# Fitting a nanobody to the helical face of a DUF465 protein

The surface this nanobody covers is built from helices, with leucine and valine side chains lying among lysines, glutamates, a glutamine and a histidine. It belongs to a DUF465 domain-containing protein from Alteromonadales.

Target sequence: MTIEKHDLLHEFPDHHHTIRHLKMHDNHFAKLFNQYNELDQEVRHIEEGITAKSDEYLETCKKVRVKLKDELFGMIKQTEATL

Starting nanobody (VHH): QVQLVQSGGGLVQAGGSLRLSCAASVRISSIDTIGWYRQAPGKQRELVADILLDVFPTYADSGKGRFTISRDNAKNTVYLQMNRLKPEDTAVYYCHADFFDGSGGDAWGQGTQVTVSS

A model of the two together, with the target as the first chain:
């Protein structure tokens, strides 16, 4: 069974230049970007059966992943609007 | 403005344990990220651990498997349990709270010295 990756580059294919810029120049964005990738890996490991966690924990992690993705996208859009 | 008051820290022998505490002026559940950074002399401040959206803990590789971040929401306090301490863990440890929007909620505690000997 293949578990789909939700890393930010795959989630935002039209924004790669902005993402690279923010990662290089905004430590806050870079930290949150890395935390998103760690959270996505945690969700995938639970769904693949590598890490044993409750269904409640998994669902909560998915909610946090969505919220963090939305916040990162907001930063991307704000940066693009100021160019 | 979030205020953070730290306690704990001190001198411990290698292999020992310490628990750091950080009390916040607001509910922990209202803070987007809260956790711990450290700064050794001559080095840049680096992330140690934090709790993302009151749910997901993240850890730097240097402390992974040895350090545990936790919180007590009734006391508005976050903790860093540090086990199997090494001399390389010697640093000033800072509690940090942040909000995603970057507005004036970014706050740092006063700093706590941790010294791991021999």
């Amino acid at each position: 069974m293949t578990i789909e990756k939700h890393d930010l580059l795959h989630e935002f294919p039209d924004h790669h230049h902005t993402i690279r810029h923010l990662k290089m120049h905004d430590n806050h964005f870079a930290k949150l970007f890395n935390q998103y990738n760690e959270l996505d890996q945690e969700v995938r490991h639970i769904e693949e059966g590598i890490t044993a966690k409750s269904d409640e924990y998994l669902e909560t992690c998915k909610k946090v992943r969505v919220k963090l993705k939305d916040e990162l996208f907001g930063m991307i859009k704000q940066t693009e609007a100021t160019l | 403005q979030v205020q953070l008051v730290q306690s704990g820290g001190g001198l411990v022998q290698a292999g020992g344990s310490l628990r750091l505490s950080c009390a916040a002026s607001v509910r922990i559940s209202s803070i987007d990220t809260i956790g711990w950074y450290r700064q050794a002399p001559g080095k840049q401040r680096e992330l140690v651990a934090d709790i993302l959206l009151d749910v997901f803990p993240t850890y730097a590789d240097s402390g992974k498997g040895r350090f545990t971040i936790s919180r007590d929401n009734a006391k508005n306090t976050v903790y860093l349990q540090m086990n199997r301490l090494k001399p390389e863990d010697t640093a000033v440890y800072y509690c940090h709270a942040d909000f995603f929007d970057g507005s004036g909620g970014d706050a740092w505690g006063q700093g706590t010295q941790v010294t791991v000997s021999s």

Nothing here is measured in a lab: every structure and every outcome is a computed prediction. Each step edits the working design, the best nanobody so far. Numbering is sequential along each chain, with no antibody scheme applied.

## Step 1: F56K

Problem: Binder F56, in CDR2, lies against target E38, L39 and E42. What happens with lysine beside those glutamates?

Solution: The edit is predicted to be harmful, and F56 stays. The variant cannot be placed reliably on the target. The ring probably covers the leucine and the glutamates' carbon stems in a way lysine cannot.

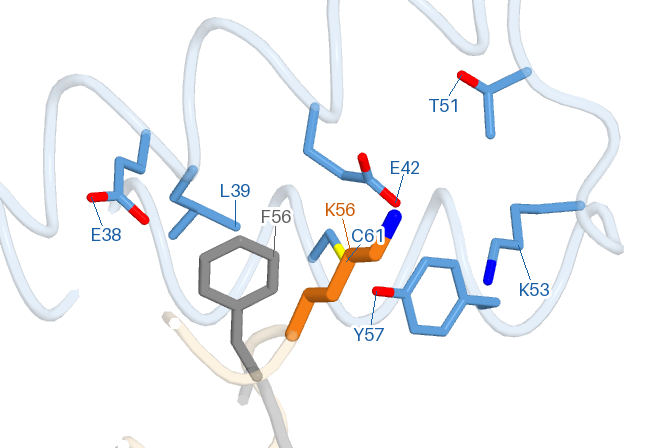
F56K overlaid on the earlier pose near target E38, L39 and E42, with the old side chain gray, the new one orange and target residues blue. Throughout, dashed lines are the polar contacts of just the one model drawn; some don't hold up in repeat predictions, and the text doesn't count them.

## Step 2: F100T

Problem: In CDR3, binder F100 rests on target L32, L68 and E71. How does a small, polar threonine compare?

Solution: Threonine is predicted to be harmful, so F100 remains. No trustworthy pose emerges, plausibly because this leucine patch needs a large nonpolar partner.

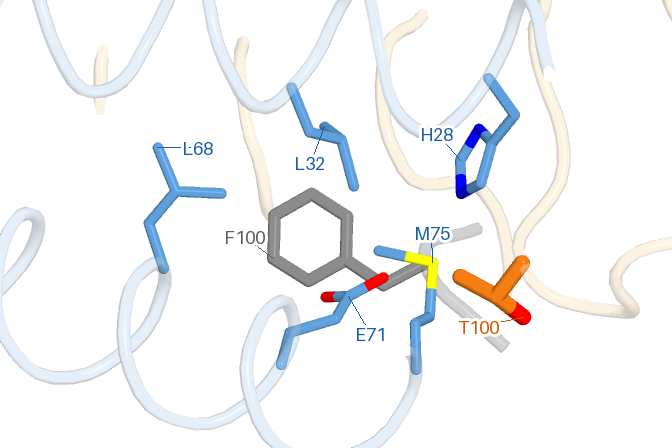
F100T with target H28, L32, L68, E71 and M75.

## Step 3: V55D

Problem: Binder V55, in CDR2, sits against target T60 and V64. What does aspartate do here?

Solution: It is predicted to be harmful and is dropped. The binder's placement becomes uncertain. A carboxylate would likely give up water on this uncharged patch with little in return.

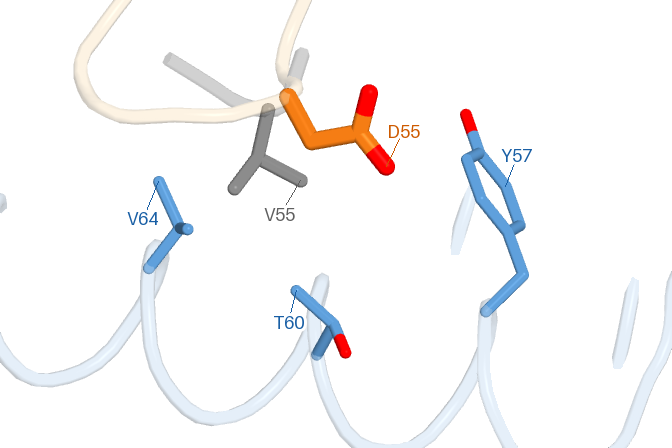
V55D overlaid on the earlier pose, beside target Y57, T60 and V64.

## Step 4: G102R

Problem: Binder G102, in CDR3, has no lasting contact with the target. What follows when it becomes arginine?

Solution: This edit is predicted to be helpful and joins the working design. R102 forms a salt bridge with target D26 and leans on target H28. Its length and positive charge apparently bring a new acidic partner within reach.

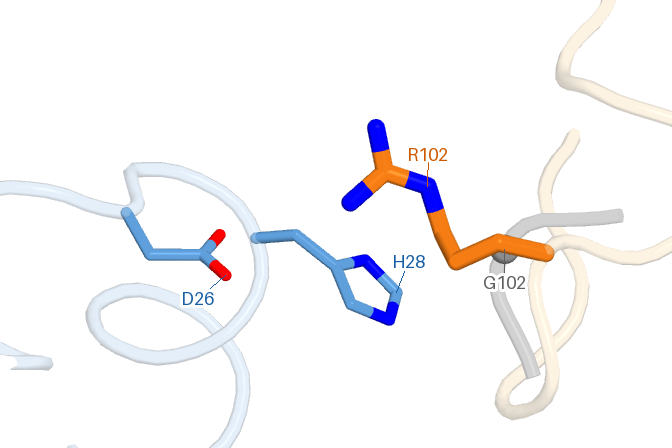
G102R with target D26 and H28.

## Step 5: S30D and D101G

Problem: Neither binder S30, in CDR1, nor D101, in CDR3, touches the target consistently. What if one loop gains an acid and the other loses one?

Solution: The pair is predicted to be harmful and is discarded. There is no reliable pose to explain why. Glycine might loosen the loop beside binder F100, but the two edits are not separated.

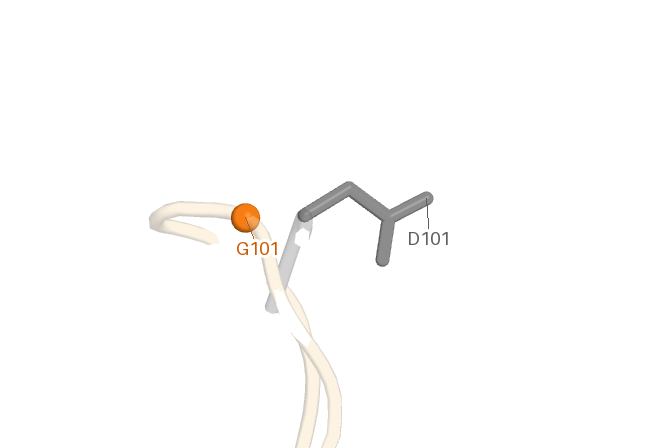
D101G, with no target residue close enough to draw.

## Step 6: S30D, S103R and D106E

Problem: S30D now comes with two CDR3 edits, S103R and D106E. None of the old residues holds a target contact. How does this combination fare?

Solution: Together they are predicted to be helpful, and all three are kept. The new side chains make no lasting contact either, and binder framework residue L47 leaves target K31, so contacts do not explain the gain. S30D is tolerable in this company, which casts suspicion on D101G in step 5.

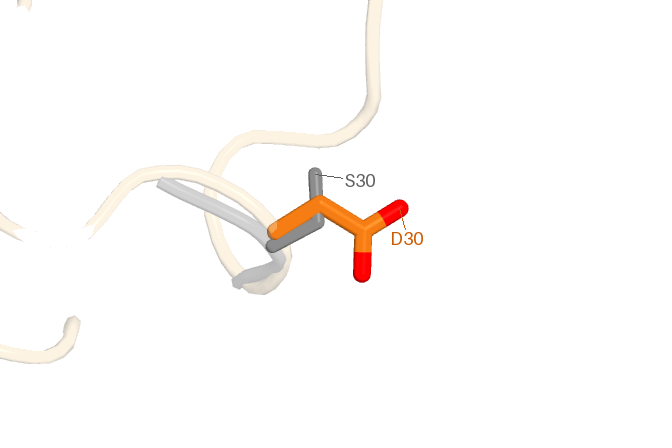
S30D, with no target residue within drawing range.

## Step 7: F99I

Problem: Binder F99, in CDR3, only grazes target H28. Does exchanging its ring for isoleucine matter?

Solution: The exchange is predicted to be harmful, and F99 stays. I99 has no regular target contact. Elsewhere, binder D32, R45 and L47 gain contacts, while binder V55, F56 and T58 lose those with target V64, E42 and E38, respectively. The ring may support CDR3 and so affect how the whole binder sits.

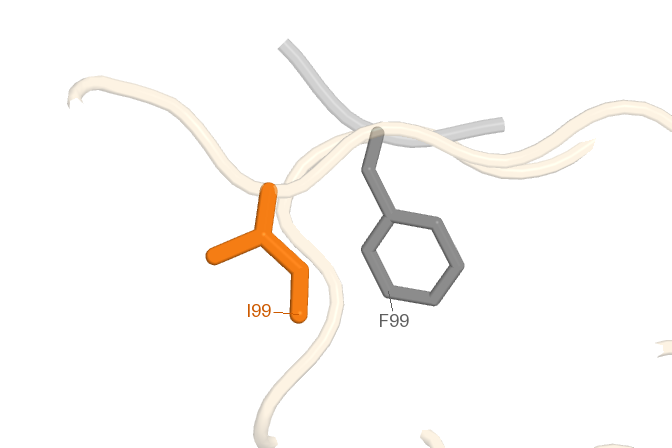
F99I, with no target residue near enough to show.

## Step 8: L53G

Problem: In CDR2, binder L53 presses on target V64 and K67. What comes of removing its side chain?

Solution: Removal is predicted to be helpful, and G53 enters the working design. Glycine only skims target V64, which binder L52 and V55 also release. Binder D32 gains a salt bridge to target K67, and binder Y37 takes over from T33 in hydrogen bonding to target K31. Less bulk may let these polar partners settle together.

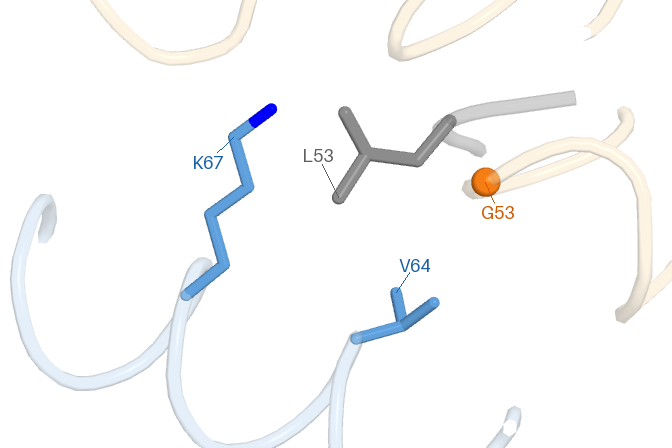
L53G with target V64 and K67.

## Step 9: T33S, D98L and G105Y

Problem: Binder T33, in CDR1, brushes target K31 and Q35. In CDR3, D98 brushes target H28 and G105 has no regular partner. What do serine, leucine and tyrosine bring?

Solution: The trio is predicted to be harmful and is set aside. S33 retains only a light touch on target K31, L98 rests on target H28, and Y105 finds no partner. Binder D101 gains a salt bridge to target K67. These contacts reveal no clear culprit.

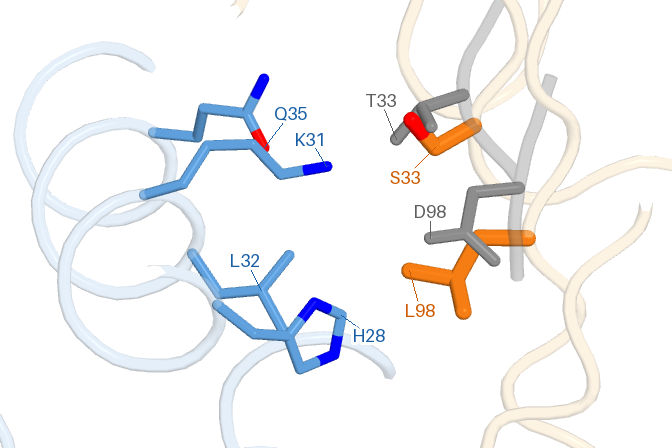
D98L and T33S with target H28, K31, L32 and Q35.

## Step 10: D98L

Problem: What does D98L do alone, replacing a CDR3 aspartate that hardly reaches target H28?

Solution: It is predicted to be harmless, leaving things about level, and the working design is unchanged. Leucine lies more fully against target H28, but that contact seems to be worth little.

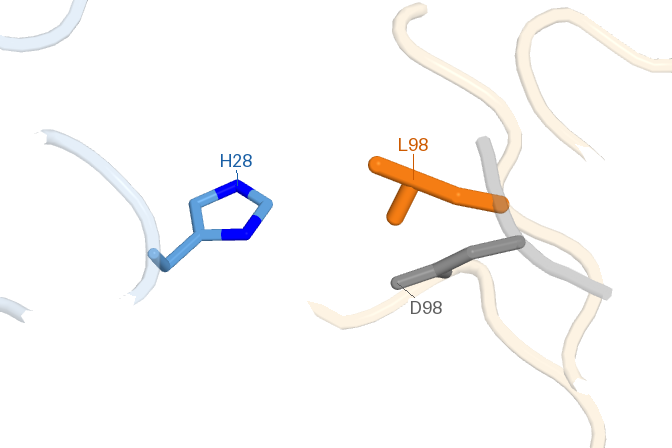
D98L beside target H28.

## Step 11: G53V and V55Y

Problem: Binder G53 skims target V64, and binder V55 now lies on target Y57, T60 and C61. What if both CDR2 residues grow?

Solution: This is predicted to be very harmful, and neither edit is kept. V53 meets target V64, while Y55 lies on target Y57 and T60, with a backbone hydrogen bond to the former. But binder Y37, D50 and T58 lose polar bonds to target K31 and Q35, although binder D98 picks up the lysine. Added bulk probably levers the binder away from its central partners.

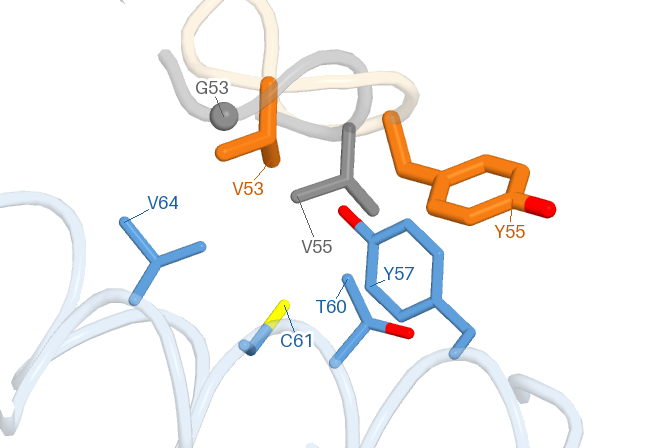
V55Y and G53V with target Y57, T60, C61 and V64.

## Step 12: D98L and G105Y

Problem: Binder D98 lightly touches target H28, and binder G105 stands clear. How do these CDR3 edits behave without T33S?

Solution: The pair is predicted to be harmless but brings no gain, so it is not adopted. L98 meets target H28 and L32, while Y105 remains unengaged. Step 9 differs only by T33S, which implicates serine in that setting. Threonine's methyl group may help organize the binder surface facing target K31 and Q35.

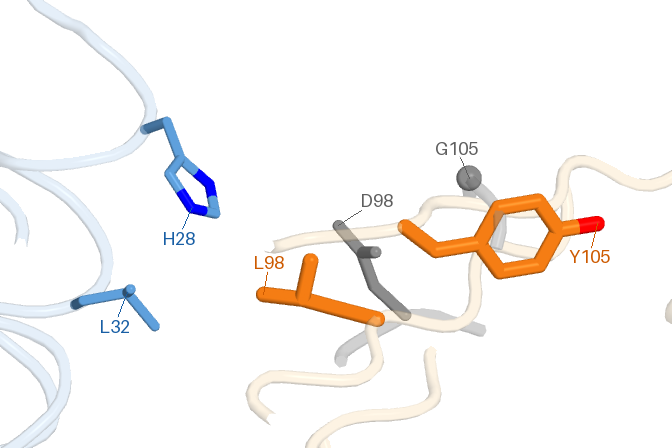
D98L and G105Y with target H28 and L32.

## Step 13: D54G and D98L

Problem: Binder D54, in CDR2, has no lasting target contact, and binder D98 still grazes target H28. What happens when both acids go?

Solution: The combination is predicted to be helpful, and both edits are carried forward. L98 rests on target H28, while G54 gains no partner. Since D98L alone is neutral, D54G makes the difference, at least alongside leucine. Contacts do not show why; glycine may ease the CDR2 turn, or less negative charge may help.

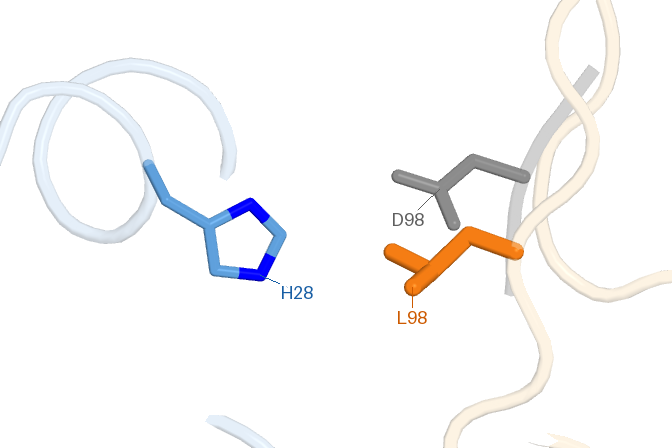
D98L next to target H28.

## Step 14: D32E

Problem: Binder D32, in CDR1, forms a salt bridge with target K67. Glutamate keeps the charge and adds one carbon. What is the effect?

Solution: The edit is predicted to be severely harmful, so D32 stays. E32 loses the bridge, lies against target L32 and approaches the like charge of target E71. The extra length appears to trade attraction for repulsion.

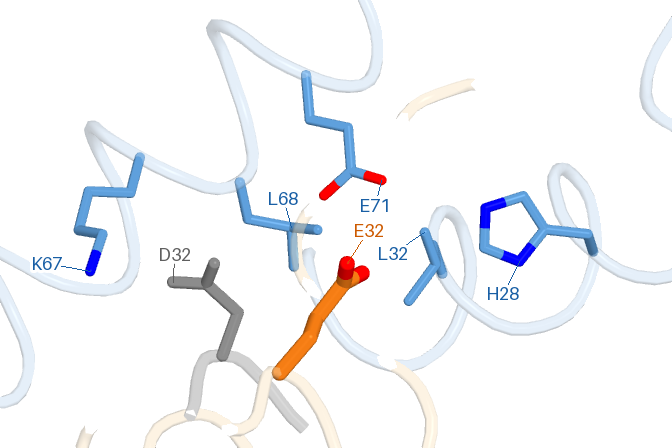
D32E with target H28, L32, K67, L68 and E71.

## Step 15: F56M and F100Q

Problem: Binder F56 covers target E38, L39 and E42, while binder F100 covers target L32, K67, L68 and E71. How do flexible chains compare with these rings?

Solution: They are predicted to be very harmful, and both rings remain. M56 keeps the same partners, but Q100 holds only target L32. The pose moves, and despite new contacts from binder T33 and L98, binder D50 loses target K31 and Q35. Polar glutamine on the leucine patch is the likelier cause, echoing step 2, though neither edit is isolated.

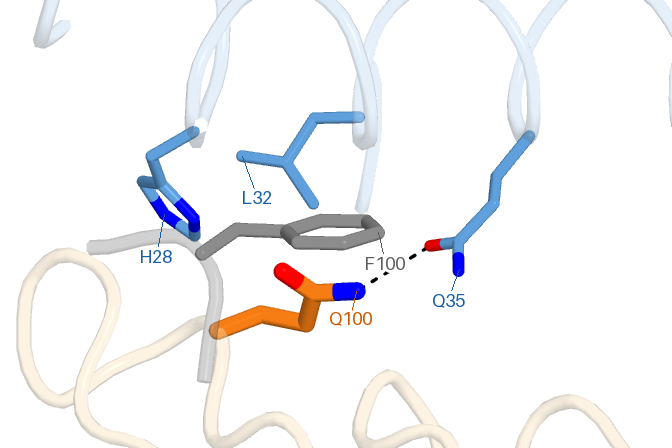
F100Q near target H28, L32 and Q35, with the old binder overlaid on the new pose.

## Step 16: L52M

Problem: Binder L52, in CDR2, leans on target Q35. What does the longer, unbranched methionine do?

Solution: Methionine is predicted to be harmful and is not kept. It touches both target Q35 and L68, so lost contact is no explanation. Leucine's branched, less flexible shape may simply fit better.

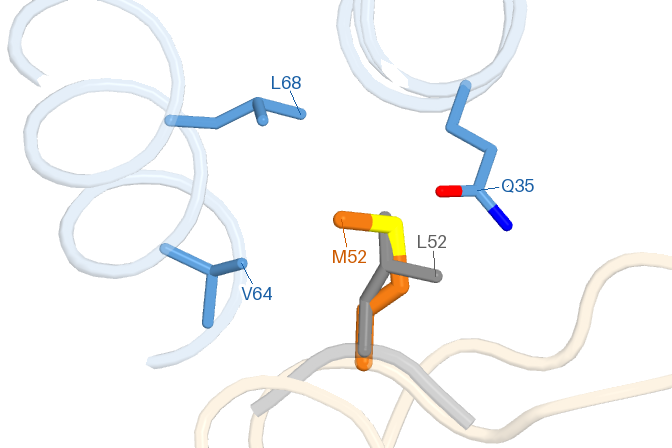
L52M with target Q35, V64 and L68.

## Step 17: D50S and R102Y

Problem: Binder D50, in CDR2, has a salt bridge to target K31 and a hydrogen bond to target Q35. Binder R102, in CDR3, by now only grazes target Q78. What if both lose their charge?

Solution: The result is predicted to be harmful, and the working design stands. S50 makes no lasting contact, Y102 lies on target H28, and the binder shifts. Its T33 and F100 gain hydrogen bonds, but its Y37, L47 and T58 lose contacts with target K31 or Q35. Losing the aspartate plausibly unsettles this cluster, though R102Y may contribute.

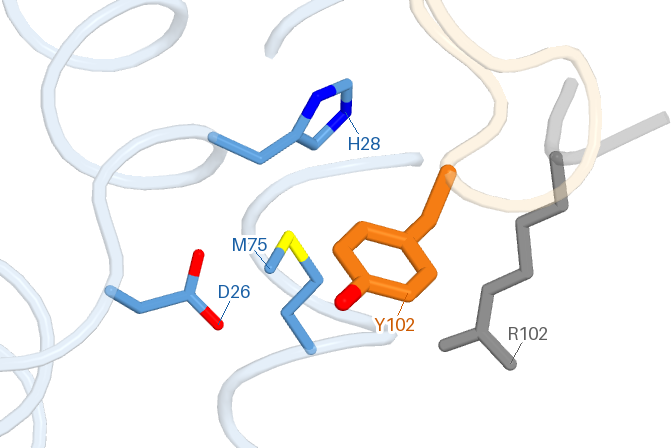
R102Y near target D26, H28 and M75, with the old binder overlaid on the new pose.

## Step 18: D50Y and L98F

Problem: Binder D50 bonds to target K31 and Q35, and binder L98 rests on target H28. How do aromatic rings fare at both positions?

Solution: These edits are predicted to be harmful and are dropped. Y50 lies on target Q35, F98 spreads over target H28, K31 and L32, and binder L52 reaches target L39 and L68. Yet the salt bridge disappears, along with hydrogen bonds from binder Y37 and T58. Broader packing seems a poor substitute for pairing the lysine's charge.

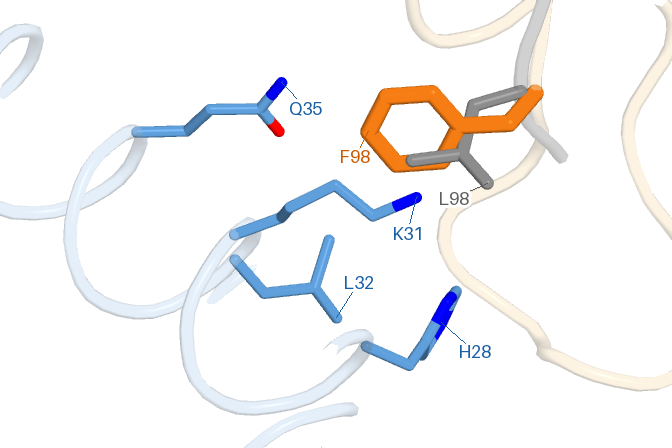
L98F near target H28, K31, L32 and Q35, with the old binder overlaid on the new pose.

## Step 19: G104I

Problem: Binder G104, in CDR3, has no regular target partner. What changes with isoleucine?

Solution: Isoleucine is predicted to be harmful, so glycine stays. I104 finds no partner either. Binder T33 and L52 gain contacts, but binder Y37, L47 and D50 all lose theirs with target K31. A branched residue may restrict the loop and disturb the interface from a distance.

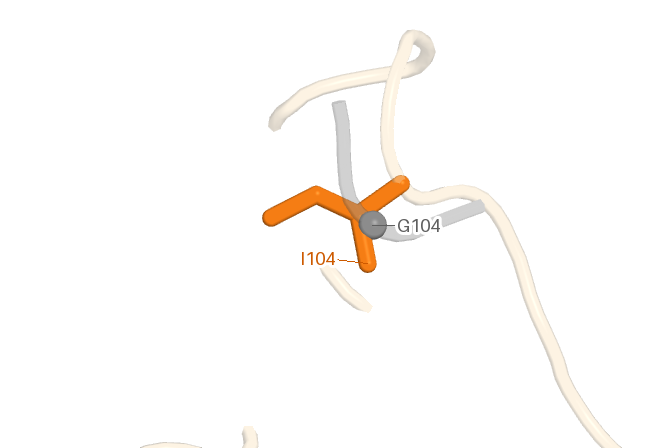
G104I, with the old binder overlaid on the new pose and no target residue close enough to draw.

## The resulting design

The best design overall comes from step 13 and is predicted to be far better than the start, with a confidently modelled interface. It carries S30D, L53G, D54G, D98L, G102R, S103R and D106E.

Final sequence: QVQLVQSGGGLVQAGGSLRLSCAASVRISDIDTIGWYRQAPGKQRELVADILGGVFPTYADSGKGRFTISRDNAKNTVYLQMNRLKPEDTAVYYCHALFFDRRGGEAWGQGTQVTVSS

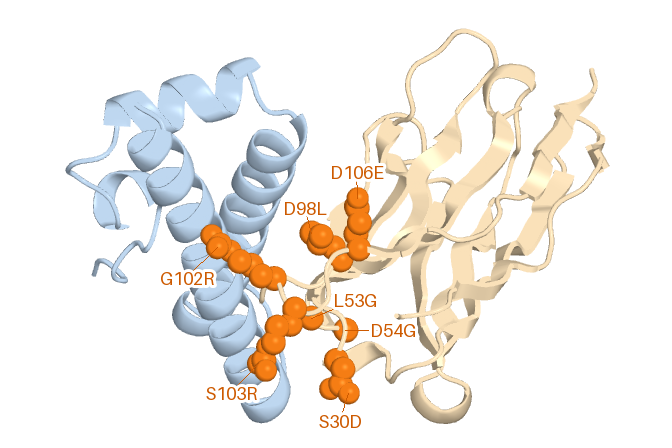
The whole final complex, with the target pale blue, the binder pale orange and side chains that differ from the start as orange spheres.

## What this target wants from a binder

The predictions favor short acids facing the target's lysines. Binder D32 pairs with target K67, where even glutamate is too long. Binder D50 pairs with target K31, supported by binder Y37 and L47, and joins binder T58 in hydrogen bonding to target Q35.

They also favor phenylalanine at binder position 56, over target L39, and at 100, over target L32 and L68. Binder V55, L52 and T33 fare better than the replacements tried, while position 98 accepts aspartate or leucine.

Within the binder's loops, the predictions prefer glycine at 53, 54 and 104, phenylalanine at 99, and arginine at 102, although its salt bridge does not persist. They disfavor added bulk around 53 and 55, charged or polar replacements at 55, 56 and 100, and extra packing that costs the polar bonds to target K31 and Q35.